The starting design is a 79-residue minibinder that lays two helices and an N-terminal loop against its target, an archaeal 8-oxo-dGTP diphosphatase. All structures here are computed, and the direction of each change in binding is a prediction that no experiment has checked.

Target sequence: MKDHAVMMIRDDTGRILFIQRSMKKSTLPGAWSFPSGTVEEGEDVLLTAVRESMEELGVDVSPERVLSTLDLDEFSVRLHFILCSLVNGEPVIGEPDEIDAIDWMSMEDFFEKFSDDNIGHGLIWLRKNPDVWADLGIDNLK

Starting design: SFAYRRTTAPLPGETEEERKARVRKRLTAMLKWYQEFLAAIEKQIATLPDGRLRKYLEKLAEEKKRAIEETKRQLAALD

This is the structural model for those sequences.
């Protein structure tokens, strides 16, 4: 079982950062997901989120907490959904072979815009489990 | 592609006093986050063997030290 940090990066308006998987990917090409990365041996999962956010997107994030975990047995992966605050920087595509596009949306707007056909497995699960994210879109009051 | 940015520029209808208070609040929070992350990064480095992850975190620690000093300078400049 591999642990993955899934970075739910929130800006100061309550929007979350989404990425579009490269069409070059062998799984879910072109699907929208959160930025994510594998936890390396001996690495703390919250530090994985900081490291991968810098590598993939060139931003400093503050991991606040793990909102939930999800075991994807088909892929032998455990996802850790980590709420992160954007501390500094503007997202850029740091790994163009992995990421085709980035965009900021509220969770509500994202789920209204995209069907399950176009999103990653973690997001399919989150659509069915709104208690995990329902209070994240609150503007500036957080 | 971004609707909002972390900006030091005035917002619509914002006085200079309100802008300085907003920017000071943001920089203070940012400084706290960098200091906490530096401590967490240094703690993680202490438990890792020599290797690519440790070297990357050492580089990241140095970058955060520079970010801390820059943030302090920006806070001082608001006075």
């Amino acid at each position: 079982m591999k642990d993955h940090a899934v970075m739910m990066i929130r800006d100061d308006t309550g929007r979350i950062l989404f990425i579009q998987r490269s069409m070059k990917k062998s799984t879910l090409p072109g699907a929208w997901s959160f930025p994510s990365g594998t936890v390396e041996e001996g690495e703390d999962v919250l530090l994985t989120a900081v490291r991968e956010s810098m590598e993939e997107l060139g931003v400093d994030v503050s991991p606040e907490r793990v909102l939930s975990t999800l075991d994807l047995d088909e892929f032998s992966v455990r996802l850790h959904f980590i709420l992160c605050s954007l501390v500094n920087g503007e997202p850029v595509i740091g790994e163009p072979d992995e990421i085709d596009a980035i965009d900021w949306m509220s969770m509500e707007d994202f789920f209204e815009k995209f069907s399950d056909d176009n999103i990653g497995h973690g997001l399919i699960w989150l659509r069915k489990n709104p208690d995990v994210w329902a209070d994240l879109g609150i503007d500036n009051l957080k | 592609s971004f609707a909002y940015r972390r900006t030091t520029a005035p917002l619509p209808g914002e006085t200079e006093e309100e802008r300085k208070a907003r920017v000071r609040k943001r920089l203070t929070a940012m400084l706290k986050w960098y200091q906490e992350f530096l401590a967490a990064i240094e703690k993680q480095i202490a438990t890792l063997p020599d290797g690519r992850l440790r070297k990357y975190l050492e580089k990241l620690a140095e970058e955060k030290k520079r970010a801390i000093e820059e943030t302090k300078r920006q806070l001082a400049a608001l006075d």

On binder helix 1, W33, Y34 and F37 cover a patch that includes target V50, D60 to P63, and V87, while R26 and Q44 hydrogen-bond to the target backbone. Helix 2 sets L53 against target E43 and Y56 against R51 and E55, and its K64 forms a salt bridge with D60. In the loop, F2 meets target W104 and R6 meets L86.

Each trial makes one substitution in the parent sequence, meaning the best design so far, and is compared with it.

## Trial 1: Y4F

Q: What happens when Y4F removes a hydroxyl from the binder's N-terminal loop?

A: Predicted binding is stronger. Y4 only grazes target D12 and R15, and F4 makes no lasting contact, so the contacts do not explain the gain. Y4F joins the parent sequence.

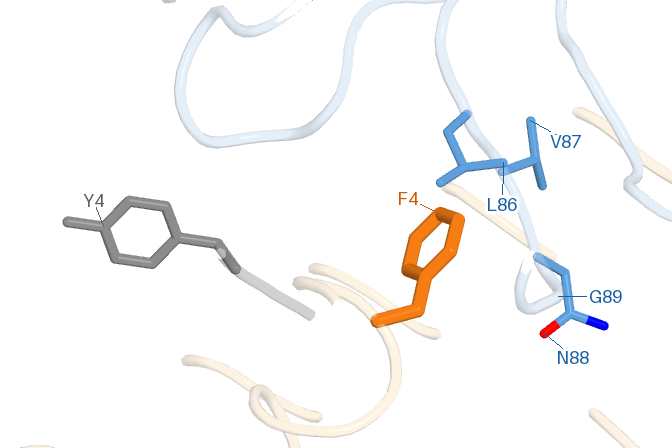
Y4F with target L86, V87, N88 and G89, the old binder overlaid on the new pose; in close-ups the old side chain is gray, the new one orange and target residues blue. These views use one predicted model apiece and draw its polar contacts as dashes; the text counts only contacts that most of the models share.

## Trial 2: L53T

Q: How does L53T, a smaller, polar side chain on helix 2, fare?

A: Computed binding goes down. L53 lies against target E40 and E43, whereas T53 touches E41 and E43 and hydrogen-bonds to the E41 backbone. Binder Q44 loses its bond to the D44 backbone, and Y56 leaves E55. The new bond apparently cannot repay these losses, and L53 stays.

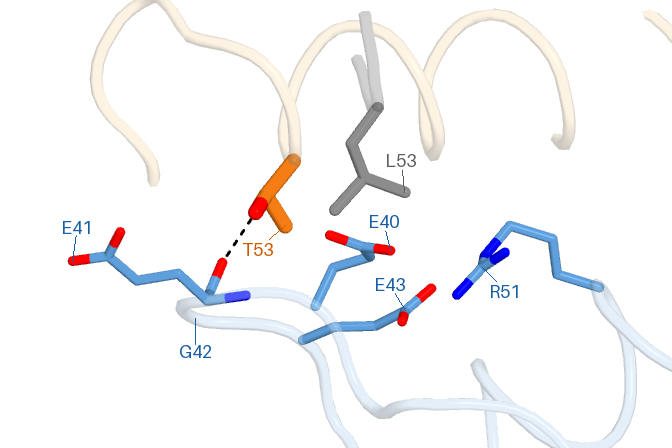
L53T with target E40, E41, G42, E43 and R51.

## Trial 3: W33Y

Q: What does W33Y, exchanging aromatic residues on helix 1, do?

A: The substitution is predicted to be damaging. Both residues rest against target S62 and V87, so a change of partners is not the cause. Tryptophan's broader ring system may cover this surface better, and it is retained.

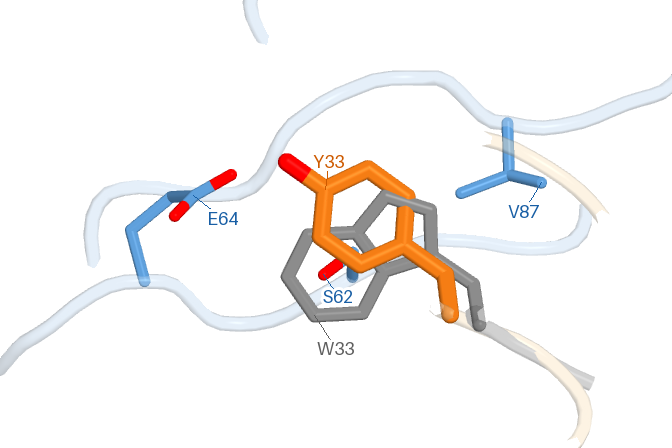
W33Y with target S62, E64 and V87.

## Trial 4: R6K

Q: R6K exchanges one positive side chain for another in the loop. What follows?

A: Predicted affinity falls. In this parent sequence R6 has no consistent partner, and K6 merely brushes target D12, leaving the drop unexplained. R6 is kept.

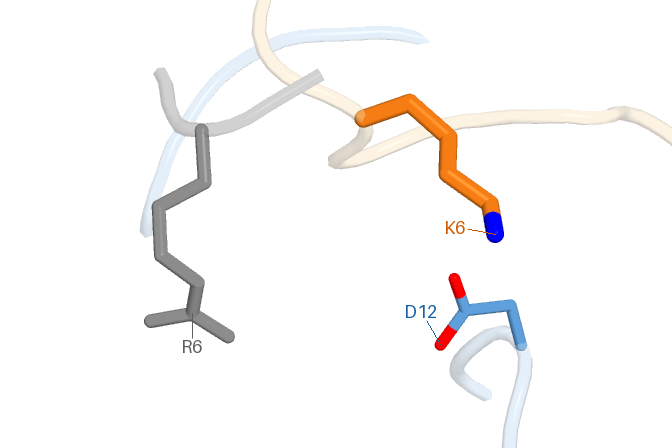
R6K with target D12, the old binder overlaid on the new pose.

## Trial 5: L57Y

Q: What comes of L57Y on helix 2?

A: The modelled interaction gets stronger. L57 has no regular contact with the target, but Y57 lies against E43, L47 and R51 and hydrogen-bonds to E43 and the L47 backbone. A ring with a polar tip seems to suit this mixed nonpolar and charged surface, outweighing the packing lost by binder Y34, L48 and Y56. L57Y is carried forward alongside Y4F.

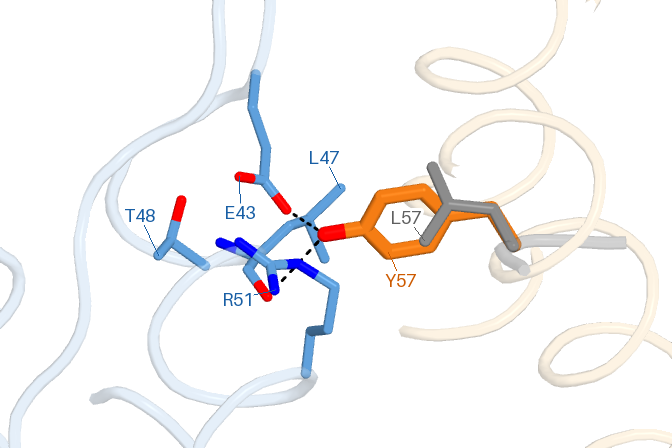
L57Y with target E43, L47, T48 and R51.

## Trial 6: K64Y

Q: How does the design respond when K64Y removes a charge from helix 2?

A: The substitution is predicted to be tolerated. The salt bridge to target D60 gives way to faint contact with V50 and D60, and binder F2 and R6 also lose contacts. The bridge therefore seems dispensable, but without a gain K64 stays.

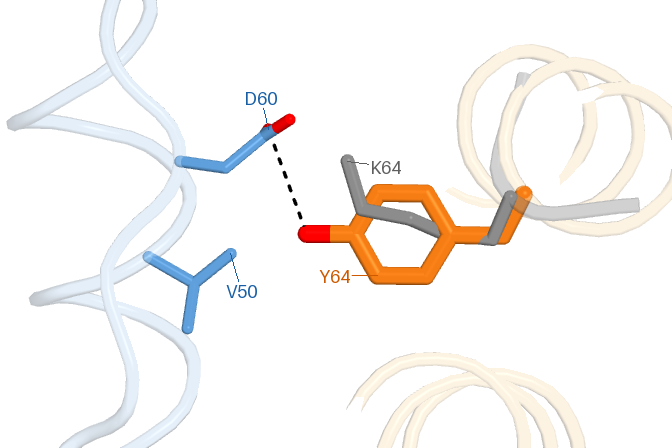
K64Y with target V50 and D60.

## Trial 7: F2S

Q: What is the effect of F2S, near the binder's N-terminus?

A: Predicted binding is weaker. In the parent sequence, F2 touches target V87 and its backbone hydrogen-bonds to E64 and S85, while S2 only skims E90. Binder R6 loses D12, L86 and G89, although Y34 gains V87. A small polar residue may settle the loop less well, and F2 remains.

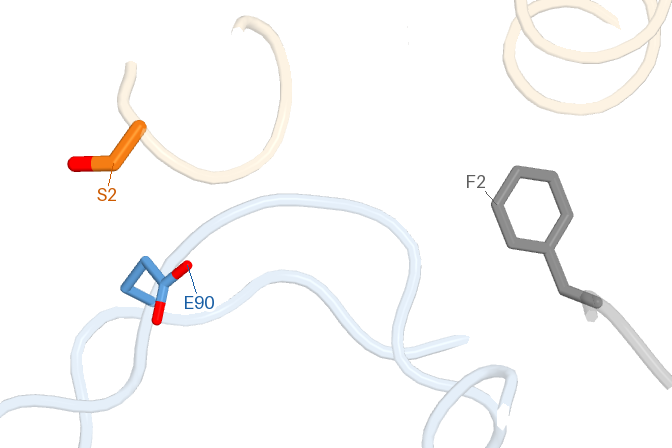
F2S with target E90, the old binder overlaid on the new pose.

## Trial 8: Y56R

Q: Y56R trades a ring for a positive charge on helix 2. What is the result?

A: Predicted affinity rises sharply. Y56 rests against target R51, and R56 keeps that contact while forming salt bridges with E52 and E55. Pairing with these glutamates probably outweighs the like charge of R51. Binder M30, Y34 and L60 also gain packing, while binder R52 loses its salt bridge to target E40. Y56R joins Y4F and L57Y in the parent sequence.

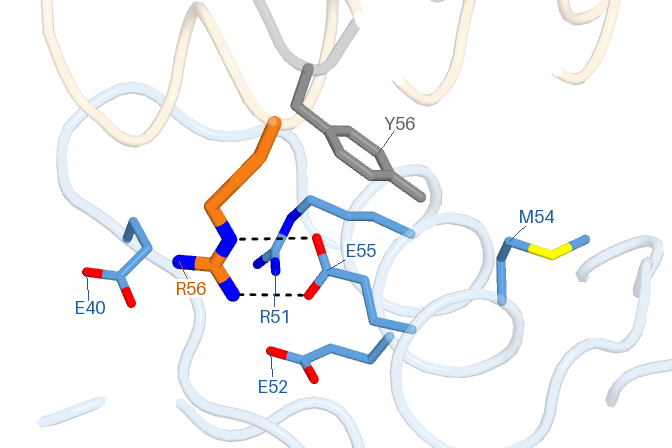
Y56R with target E40, R51, E52, M54 and E55.

## Trial 9: A40E

Q: What does A40E, adding an acid to helix 1, change?

A: Computed binding stays about level. Alanine and glutamate both touch target L47, and the charge finds no partner. Binder F2 loses its backbone bond to E64, and binder E63 leaves M54. A40 is retained.

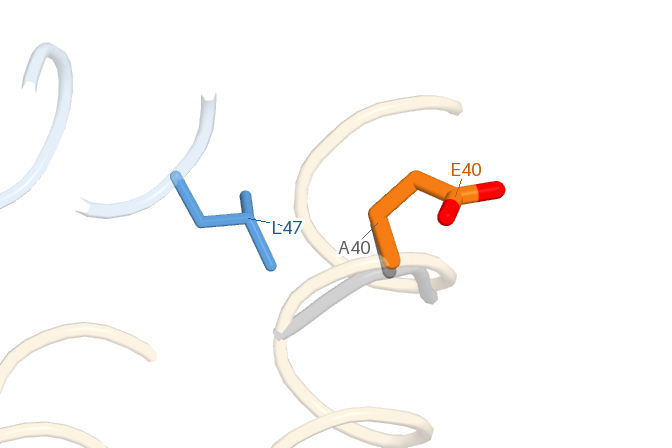
A40E with target L47.

## Trial 10: F2L

Q: How does leucine fare in the loop, as F2L?

A: It is predicted to be tolerated. L2 gives up the contacts with target E64 and V87, and binder R6 loses D12 and L86, while F37 gains V61, S62 and V87. Compared with serine, this hints that nonpolar bulk matters more here than any particular contact. F2 stays.

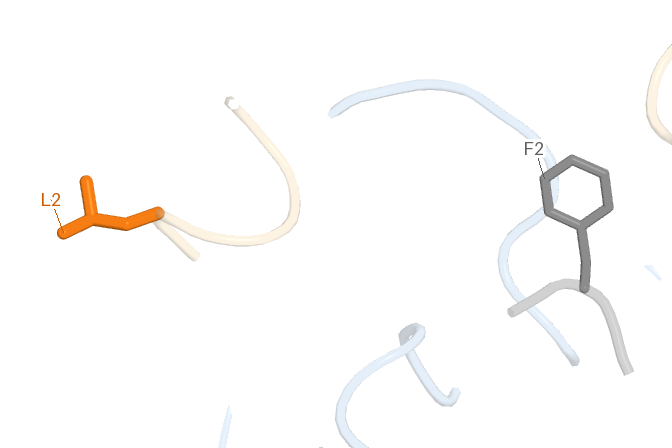
F2L, with the old binder overlaid on the new pose and no target residue near enough to draw.

## Trial 11: E63N

Q: What happens with E63N, a shorter, neutral residue on helix 2?

A: Predicted affinity hardly moves. Binder E63 leans on target M54, whereas N63 only grazes M54 and D60. Contacts shift around binder W33 and F37, with both gains and losses. The charge appears unnecessary, though E63 is kept.

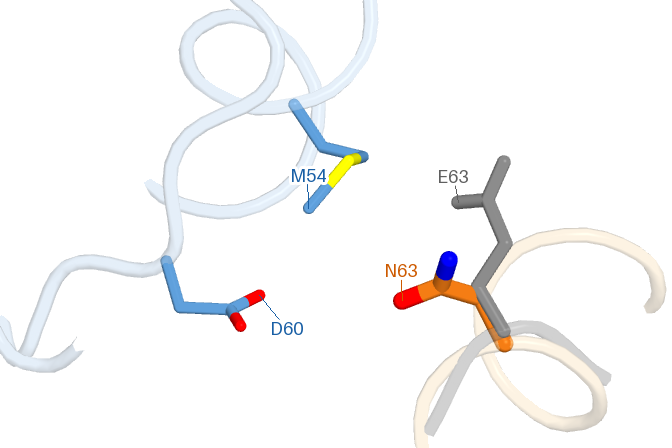
E63N with target M54 and D60.

## Trial 12: R5I

Q: What follows when R5I makes a loop position nonpolar?

A: The modelled interaction is about as strong as before. R5 brushes target D12 and T13, and I5 only D12, so there seems little to lose. Binder F2, R6 and E63 shed some contacts without evident cost. R5 remains.

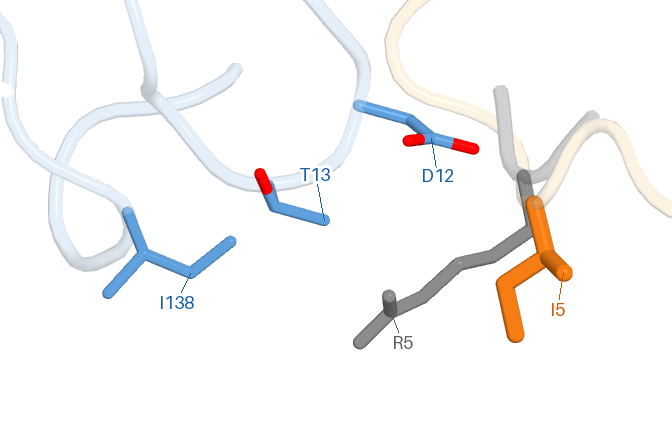
R5I with target D12, T13 and I138.

## Trial 13: A3G

Q: How does A3G, allowing the loop more flexibility, turn out?

A: Predicted binding is essentially unchanged. Neither residue engages the target consistently. The contacts from binder F2 to target E64 and binder E63 to target M54 lapse again, suggesting they contribute little. A3 is kept.

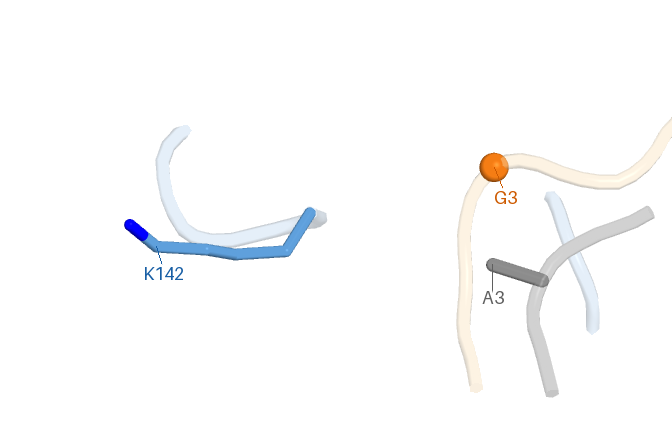
A3G with target K142, the old binder overlaid on the new pose.

## Trial 14: E63W

Q: What does a bulky ring do on helix 2, as E63W?

A: The substitution is predicted to be tolerated. W63 keeps the contact with target M54 and adds D60, while binder F2 and R6 lose contacts. Since asparagine does about as well, this position seems indifferent to size. E63 stays.

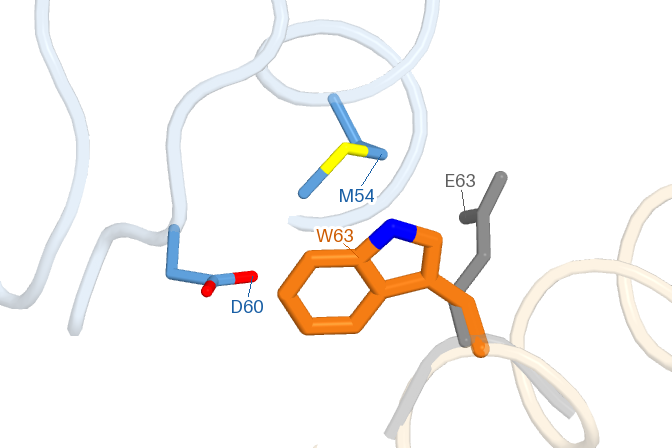
E63W with target M54 and D60.

## Trial 15: L60V

Q: L60V shortens a nonpolar side chain on helix 2. What comes of it?

A: Computed binding holds roughly steady. L60 touches target R51 and M54, but V60 reaches only R51, and binder F2 gains a backbone bond to S85. The M54 contact appears optional, and L60 is retained.

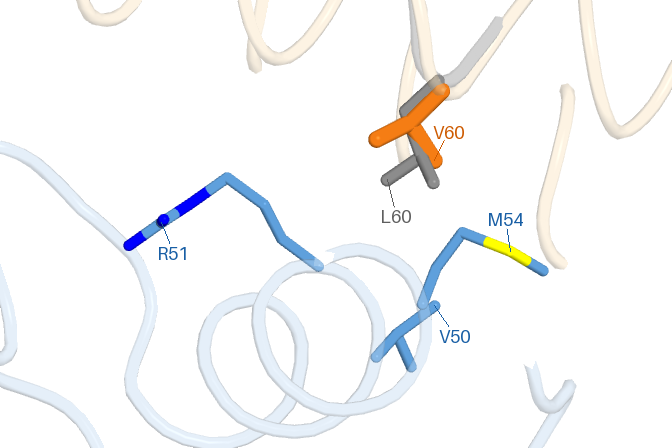
L60V with target V50, R51 and M54.

## Trial 16: I41M

Q: What is the effect of I41M on helix 1?

A: Predicted affinity is much the same. I41 skims target L47, and the more flexible methionine skims L47 and V50, while binder E63 leaves M54. Neither side chain engages closely, which may explain the tolerance. I41 remains.

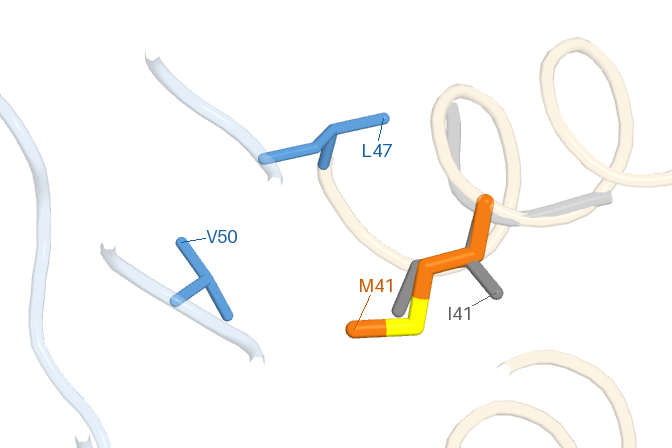
I41M with target L47 and V50.

## Trial 17: F4V

Q: How does F4V, removing a ring from the loop, fare?

A: It is predicted to be tolerated. Both residues just brush target D12. Binder R5 gains D12 and R26 bonds to the L86 backbone, while F2 and E63 each lose contact with a partner. The ring seems inessential, though F4 stays.

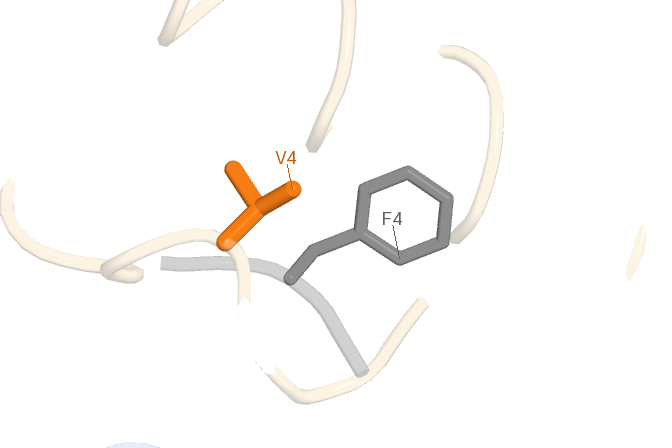
F4V, with no target residue near enough to draw.

## Trial 18: M30L

Q: What happens when M30L puts a branched side chain on helix 1?

A: The modelled interaction changes little. Both residues rest against target N88, so leucine appears an adequate stand-in, even though binder F2 and R6 lose contacts. M30 is kept.

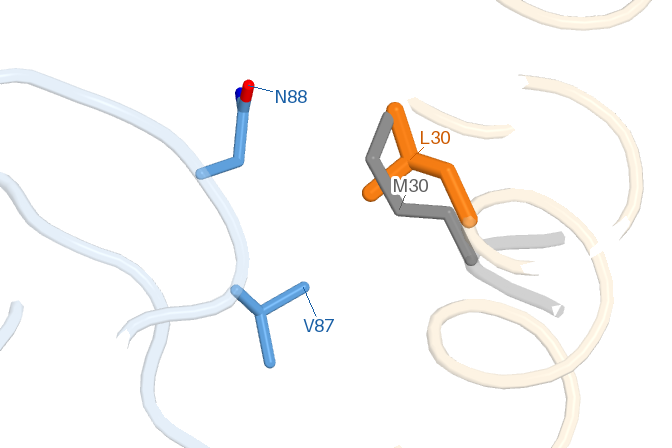
M30L with target V87 and N88.

## What this target wants

The best design overall carries Y4F, L57Y and Y56R. Its predicted binding is far stronger than that of the starting design, and its interface is modelled with confidence.

Final design: SFAFRRTTAPLPGETEEERKARVRKRLTAMLKWYQEFLAAIEKQIATLPDGRLRKRYEKLAEEKKRAIEETKRQLAALD

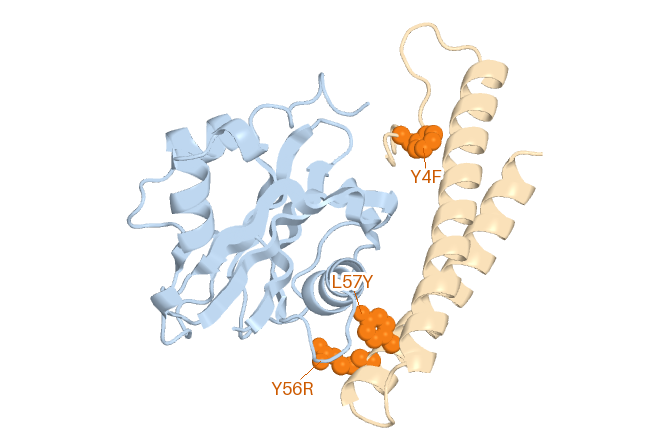
The final complex, with the target pale blue, the binder pale orange and side chains that differ from the start as orange spheres.

On binder helix 2, the predictions favor arginine at 56 to pair with target E52 and E55, tyrosine at 57 to pack and hydrogen-bond around E43, L47 and R51, and leucine at 53 beside E40 and E43. On helix 1 they favor tryptophan at 33, over target S62 and V87. Binder Y34 and F37 supply further aromatic contact, and R26 and Q44 bond to the target backbone, but none of these is varied here.

In the loop, the predictions favor a bulky nonpolar residue at 2, phenylalanine or valine at 4, and arginine at 6, which in the final model forms a salt bridge with target E90. Binder positions 3, 5, 30, 40, 41, 60, 63 and 64 accept the alternatives tried without a clear gain. The substitutions to avoid, on these predictions, are F2S, R6K, W33Y and L53T, even though R6K keeps the charge and W33Y keeps an aromatic ring.